Student: A tryptophan sits beside a proline in a loop of our target, a DUF4873 domain-containing protein from Actinomycetes. That loop and the neighboring strands form the site for a 92-residue helical minibinder.

The target sequence is: MTHGAPDEDGYDGPAQLLPDGDAAGVDVDVTLRGHFDPISGRYSWYGRVAASPQVAALVANGGRTVTLRTPHAEVATALTDVDPWGRPRVEGFGPTPFPVLDTVADD

The starting binder is: MTVYEFLVLARRIARFFRALTTNSLHRIYNIWDEIRNMKNLFTRVGNEFLRTDIDPDIRREIRENLREIRRYYRILRRMHRIRARKVRRRLQ

The two are predicted to dock like this:
Amino acid sequence: MTHGAPDEDGYDGPAQLLPDGDAAGVDVDVTLRGHFDPISGRYSWYGRVAASPQVAALVANGGRTVTLRTPHAEVATALTDVDPWGRPRVEGFGPTPFPVLDTVADD
Amino acid sequence: MTVYEFLVLARRIARFFRALTTNSLHRIYNIWDEIRNMKNLFTRVGNEFLRTDIDPDIRREIRENLREIRRYYRILRRMHRIRARKVRRRLQ
Repeated sequence: MTHGAPDEDGYDGPAQLLPDGDAAGVDVDVTLRGHFDPISGRYSWYGRVAASPQVAALVANGGRTVTLRTPHAEVATALTDVDPWGRPRVEGFGPTPFPVLDTVADD
Repeated sequence: MTVYEFLVLARRIARFFRALTTNSLHRIYNIWDEIRNMKNLFTRVGNEFLRTDIDPDIRREIRENLREIRRYYRILRRMHRIRARKVRRRLQ
């Protein structure tokens, strides 16, 4: 079945942030999106981690490399660019923390 | 939203936009809808307060924060436009 105009890939829901690979981690809510980046030739994903005291504590200890675990995958990333509401940004290229539909954007 | 809550958030948005001006064009491109929506919302709400009878010092603070938001927004918009043109060329 051939797909037409694509919807944006992503994931909204529960996840965990695992500093230094700690299996217990910090429970968070995330809003993630992604798209193919024609400049780098790689899939680009990005999003926000909902604000919480636990998230604020992670950010306060430096935007360290963390593992983002969703129901779909685990990926390495970092906590950056906290917005005015206390939500840090996560991002990456290549391996994605959510399923990517195998469709072609043809516009 | 009270005028005092507006001022707190408007200052945070101005600082956030200022910090974003040192980000890569790629990052700005990815969050452009977020940036534009913040600017539009706070411009609209700020202008609504300016149409009311408010303390002159508060009126001045509203204008100053809206000016700072607009200042950095214009820089971010230029960054977004540069990246968007590159993306369009690559997709042709």

Tutor: All the structures and outcomes we discuss are a structure prediction model's expectations, and real binding may differ.

Student: Binder Asn23 lies in a loop and only grazes the target's Asp81. What does N23R do?

Tutor: It is predicted to boost binding, and this design becomes the current lead. Arg23 rests against Asp81 and forms a salt bridge, probably helped by its longer reach and positive charge. Elsewhere, binder Leu9 meets target Trp85, and binder Glu34 pairs with target Arg87.

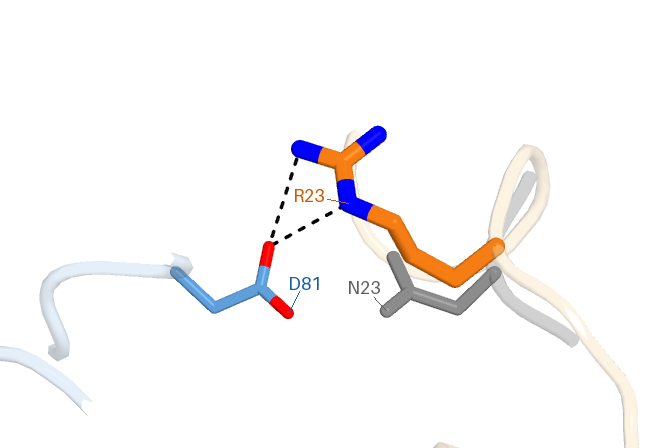
N23R beside target Asp81, with the old side chain gray, the new one orange and target residues blue. Each close-up shows one of several predicted models, with close polar atoms joined by dashes; the discussion ignores those that don't recur across predictions.

Student: In helix 2, binder Asn30 hydrogen-bonds to His35 and Ser44 on the target's strands and lies against Tyr46. What about N30M?

Tutor: That is predicted to be strongly deleterious. Methionine only brushes target His35, Ser44 and Arg89, while binder His26 loses its contacts with target Ser44 and Phe93. A nonpolar chain seems unsuited to this polar patch.

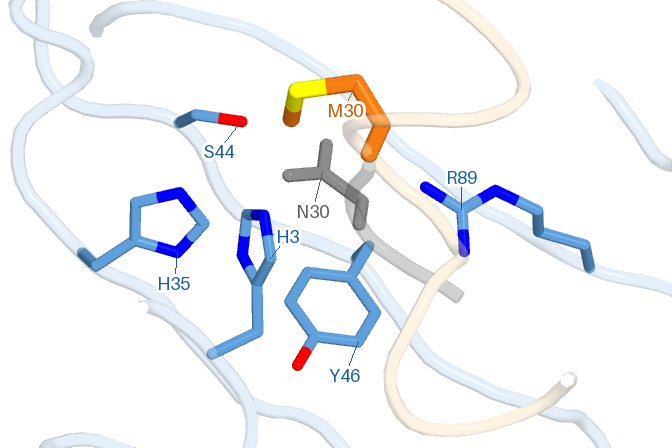
N30M with target His35, Ser44, Tyr46 and Arg89.

Student: The current lead's Arg23 has its salt bridge to target Asp81. How does R23Y fare?

Tutor: It is predicted to diminish binding greatly. Tyrosine still touches Asp81 and hydrogen-bonds to it, which suggests that a neutral partner cannot replace a charged one here. Binder Leu9 and Phe16 also lose touch with target Trp85 and Val82, respectively.

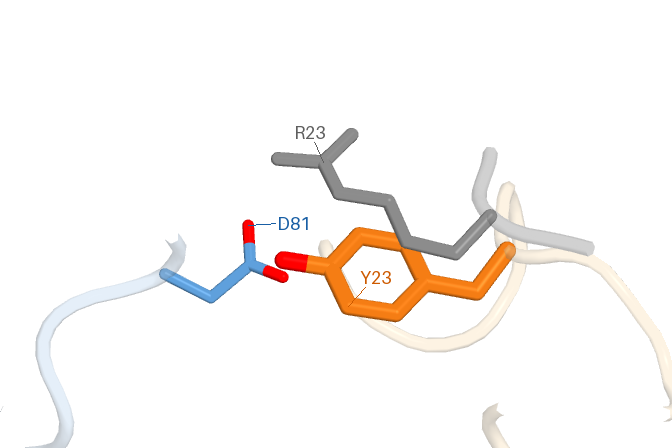
R23Y beside target Asp81.

Student: And R23V, in place of that same salt-bridging arginine?

Tutor: A large deleterious effect is predicted. Valine makes no lasting contact with the target, presumably because it has neither the length nor the charge to engage Asp81.

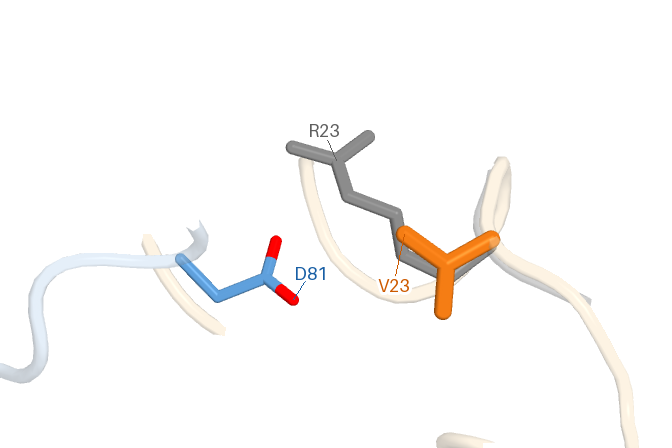
R23V beside target Asp81.

Student: Binder Arg27, in helix 2, forms salt bridges with target Asp81 and Glu91 while lying against the like-charged Arg89. What happens with R27Y?

Tutor: The mutation is predicted to diminish binding. Tyrosine hydrogen-bonds to Asp81 and touches Arg89, but no longer engages Glu91. Its bulky ring may shift the binder, since some contacts with target Pro84, Trp85 and Arg87 disappear too.

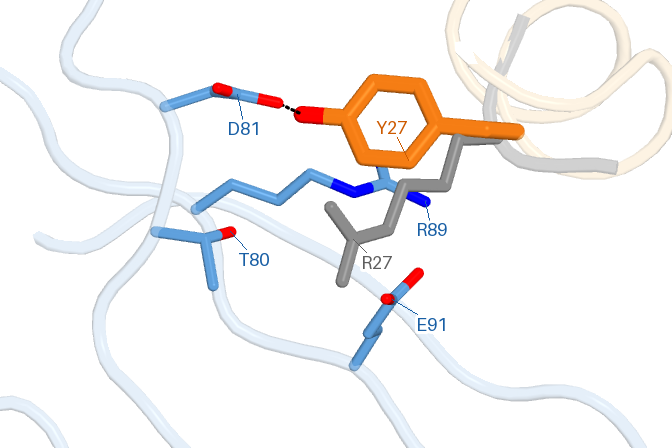
R27Y among target Thr80, Asp81, Arg89 and Glu91.

Student: Back at binder Asn30, with its hydrogen bonds to target His35 and Ser44, what does N30Q do?

Tutor: It is predicted to be deleterious. Glutamine keeps the contacts with target Ser44 and Tyr46, but bonds to Arg89 instead of His35. The amide probably suits the patch, while the extra carbon makes it too long to sit comfortably.

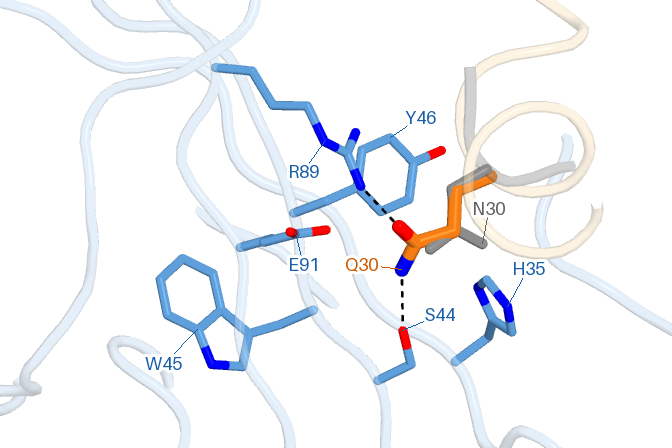
N30Q with target His35, Ser44, Tyr46 and Arg89.

Student: What if R27T replaces the binder arginine that bridges target Asp81 and Glu91?

Tutor: The predicted effect is neutral, so the current lead keeps arginine. Threonine hydrogen-bonds to Glu91, and binder His26 gains a contact with target Asp37. The salt bridges appear dispensable, perhaps because removing the charge also relieves repulsion from target Arg89.

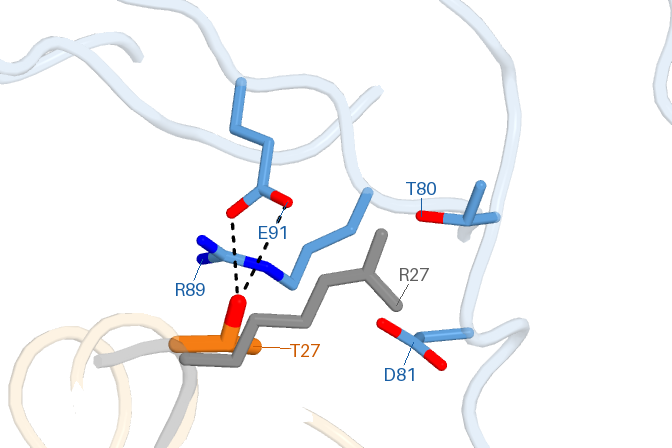
R27T among target Thr80, Asp81, Arg89 and Glu91.

Student: In helix 1, binder Arg12 leans on target Pro84 and hydrogen-bonds to its backbone. How does R12K compare?

Tutor: It is predicted to be neutral and is not carried forward. Lysine stays against Pro84 without the hydrogen bond, suggesting that this bond adds little.

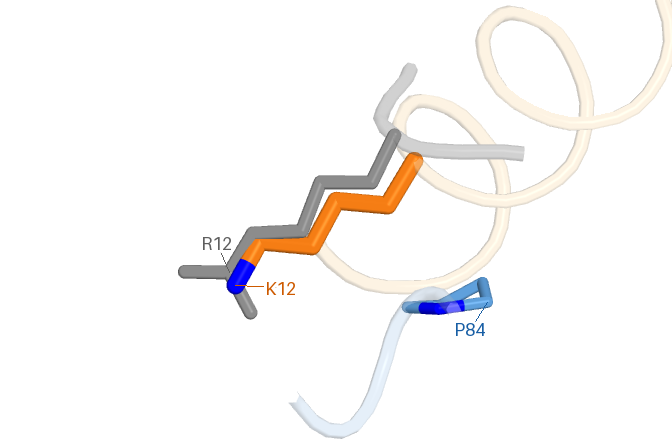
R12K beside target Pro84.

Student: N30I/D33N changes two helix 2 residues. Asn30 bonds to target His35 and Ser44, and Asp33 just skims target Thr2. What is the result?

Tutor: Together they are predicted to diminish binding sharply. Ile30 hardly reaches target Arg89 and Glu91, and Asn33 has no stable partner. Losing the polar group at position 30 is a plausible cause, but this design alone cannot separate the mutations.

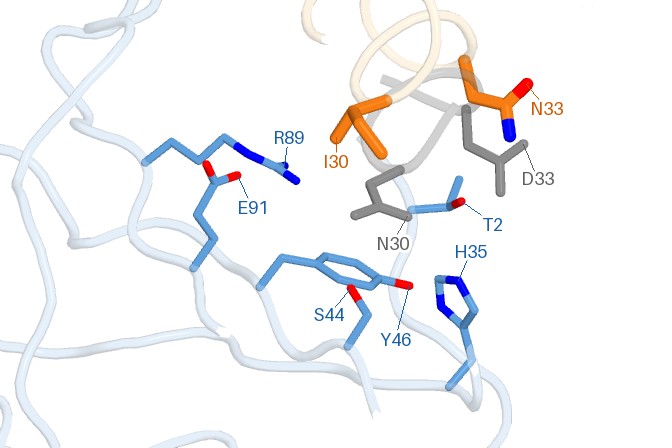
N30I/D33N with target Thr2, His35, Ser44, Tyr46, Arg89 and Glu91.

Student: Binder Phe16, in helix 1, covers target Val82, Asp83 and Pro84. Binder Arg83, in helix 3, pairs with target Asp37 and touches Ile39. What about F16K/R83Y?

Tutor: The pair is predicted to be highly deleterious. No reliable binding arrangement emerges, so there are no new contacts to interpret. An aromatic surface and a salt bridge go at once, and either loss could matter.

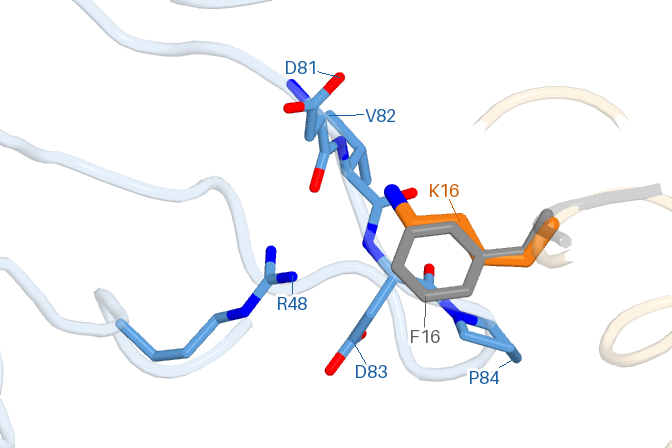
F16K near target Val82, Asp83 and Pro84, with the variant laid onto the earlier design's pose.

Student: What does N30I do alone, replacing the binder asparagine that meets target His35, Ser44 and Tyr46?

Tutor: It is predicted to diminish binding severely, even with binder Asp33 intact. Isoleucine merely grazes target Arg89 and Glu91, and binder His26 loses its bond to target Ser44. As with methionine, the likely problem is a side chain that cannot supply the hydrogen bonds.

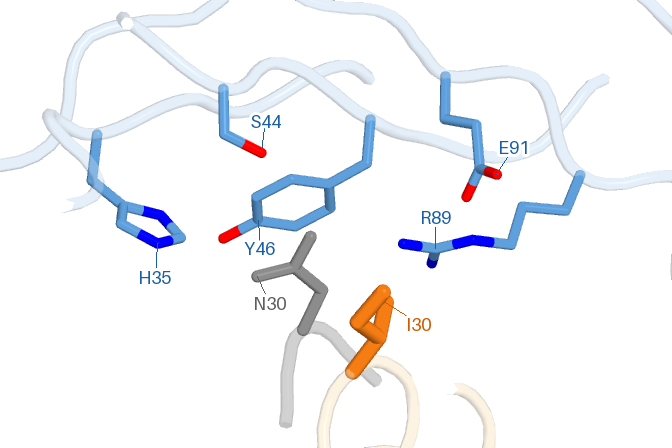
N30I with target His35, Ser44, Tyr46, Arg89 and Glu91.

Student: Binder Glu34, in helix 2, forms salt bridges with target Arg48 and Arg87, but sits near the negative Asp83. How does E34A turn out?

Tutor: The prediction is strongly deleterious, and the binder can no longer be placed with confidence. Pairing with the target's positive charge apparently outweighs any repulsion from Asp83.

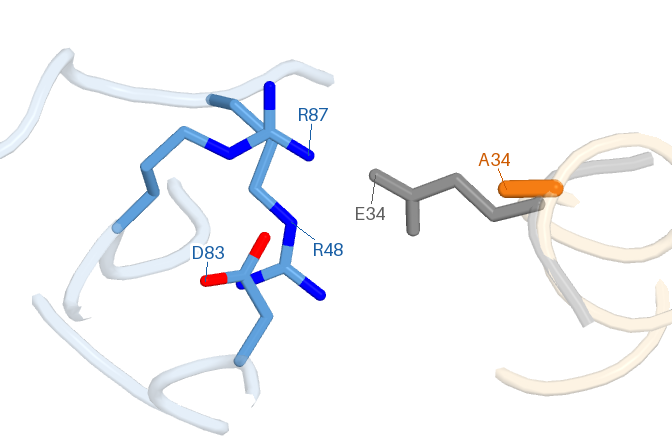
E34A near target Arg48, Asp83 and Arg87, with the variant superimposed on the earlier design's pose.

Student: The ring of binder Phe16 spans target Val82, Asp83 and Pro84. What follows from F16L?

Tutor: This mutation is predicted to be deleterious. Leucine touches target Asp81 and Asp83 but misses Val82 and Pro84. A broad, flat ring probably covers this loop better than a smaller branched chain, though both are hydrophobic.

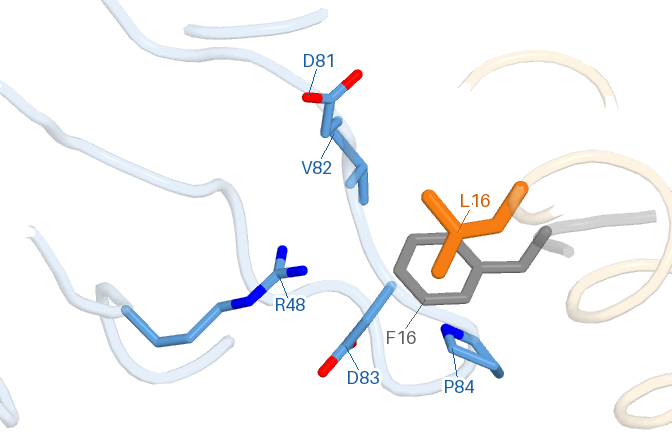
F16L with target Arg48, Asp81, Val82, Asp83 and Pro84.

Student: In helix 3, binder Lys86 touches target Ile39, while binder Arg90 touches Pro38 and Ile39 and bonds to the latter's backbone. What about K86M/R90A?

Tutor: The combination is predicted to be beneficial, and both mutations join the current lead. Met86 lies against Ile39 and Ala90 against Pro38. Nonpolar side chains may suit this hydrophobic loop better than charged ones. No contact is added that would explain the gain, however, and neither mutation can be credited alone.

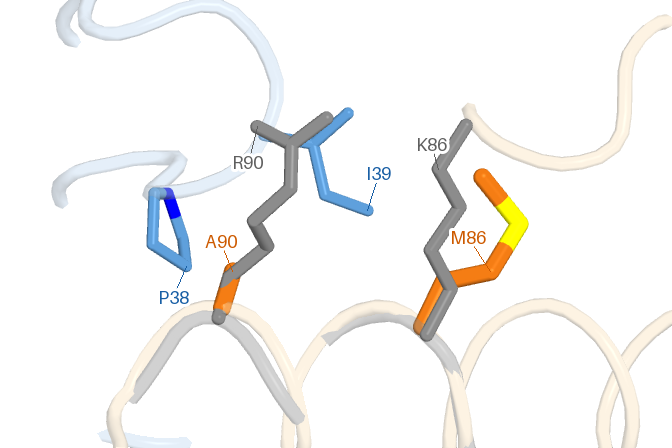
K86M/R90A beside target Pro38 and Ile39.

Student: Binder Ile31, in helix 2, rests on target Arg89. What does I31M do?

Tutor: It is predicted to boost binding, so the current lead now includes it. Methionine keeps Arg89 and also reaches target Asp81, plausibly because it is longer and more flexible. Binder Glu34 settles against target Arg48, and binder Phe42 meets target Trp85.

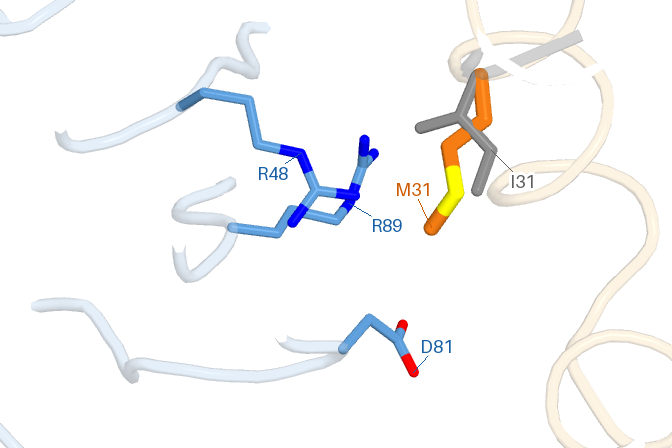
I31M among target Arg48, Asp81 and Arg89.

Student: Further along that helix, binder Met38 contacts target Pro84 and Trp85. And M38I?

Tutor: Predicted binding is essentially unchanged, and methionine stays. Isoleucine keeps Trp85 but not Pro84, so a hydrophobic contact with the tryptophan may be enough here.

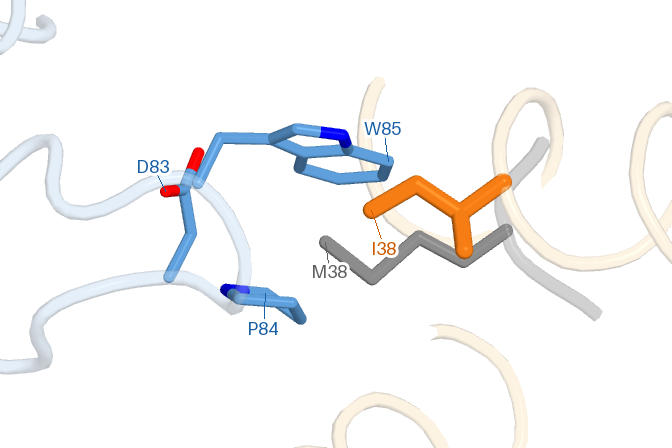
M38I with target Asp83, Pro84 and Trp85.

Student: Binder Arg27 still pairs with target Asp81 and Glu91. How does R27K fare?

Tutor: It is predicted to be neutral, leaving the current lead as it is. Lysine makes the same salt bridges and remains near target Arg89, so the balance of charges is probably similar.

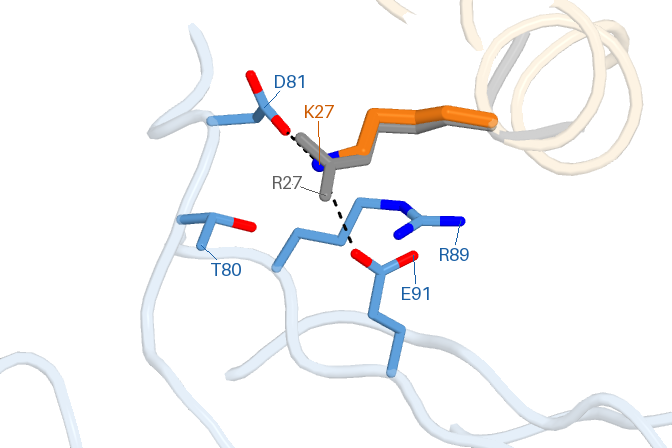
R27K among target Thr80, Asp81, Arg89 and Glu91.

Student: What about N30T, where the binder's asparagine bonds to target His35 and Ser44 and touches Tyr46?

Tutor: A neutral effect is predicted, and asparagine is retained. Threonine stays against Tyr46 and hydrogen-bonds to target Arg89 instead. This suggests that being small and polar matters more here than having particular bonding partners.

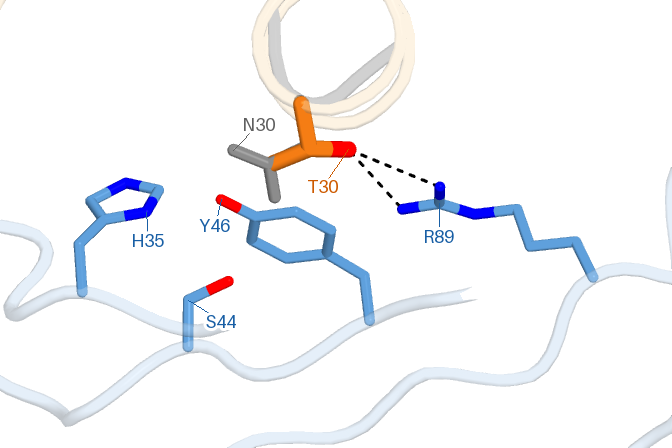
N30T with target His35, Ser44, Tyr46 and Arg89.

Student: In the current lead, Arg12 still touches target Pro84 and bonds to its backbone. What does R12K do in this setting?

Tutor: Again it is predicted to be neutral, and arginine stays. Lysine keeps the packing against Pro84, and the backbone bond once more looks optional.

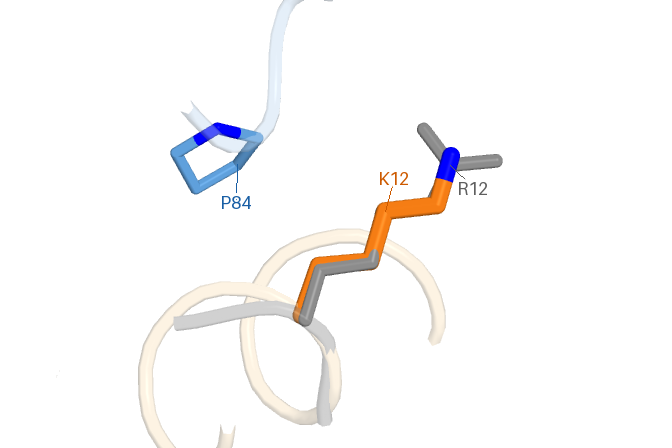
R12K next to target Pro84.

Student: Which design is best overall?

Tutor: The one carrying N23R/I31M/K86M/R90A. Together these mutations are predicted to boost binding greatly over the start, and the interface is modelled with confidence.

Its sequence is: MTVYEFLVLARRIARFFRALTTRSLHRIYNMWDEIRNMKNLFTRVGNEFLRTDIDPDIRREIRENLREIRRYYRILRRMHRIRARMVRRALQ

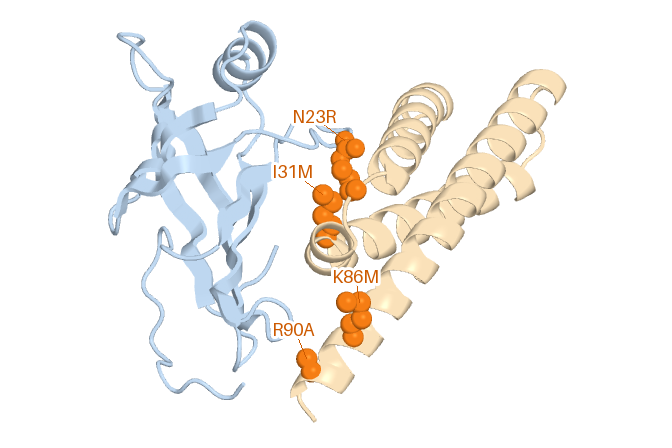
The whole final complex, with the target pale blue, the binder pale orange and the side chains changed by N23R/I31M/K86M/R90A as orange spheres.

Student: So what does this target want from a binder?

Tutor: On the polar part of the site, the predictions favor arginine at binder position 23 for target Asp81, and glutamate at 34 for target Arg48. Position 30 does best with a small hydrogen-bonding residue, asparagine or threonine, against target Tyr46.

Around these they favor nonpolar packing: phenylalanine at 16 across target Asp81 to Pro84, methionine at 31 reaching target Asp81 and Arg89, and methionine or isoleucine at 38 on target Trp85. Binder Met86 and Ala90 are favored as a pair against target Ile39 and Pro38. There is more freedom at binder position 27, which accepts arginine, lysine or threonine, and at 12, which accepts arginine or lysine.

The predictions argue against tyrosine or valine at 23, tyrosine at 27, a long or nonpolar side chain at 30, and giving up either the ring at 16 or the acid at 34.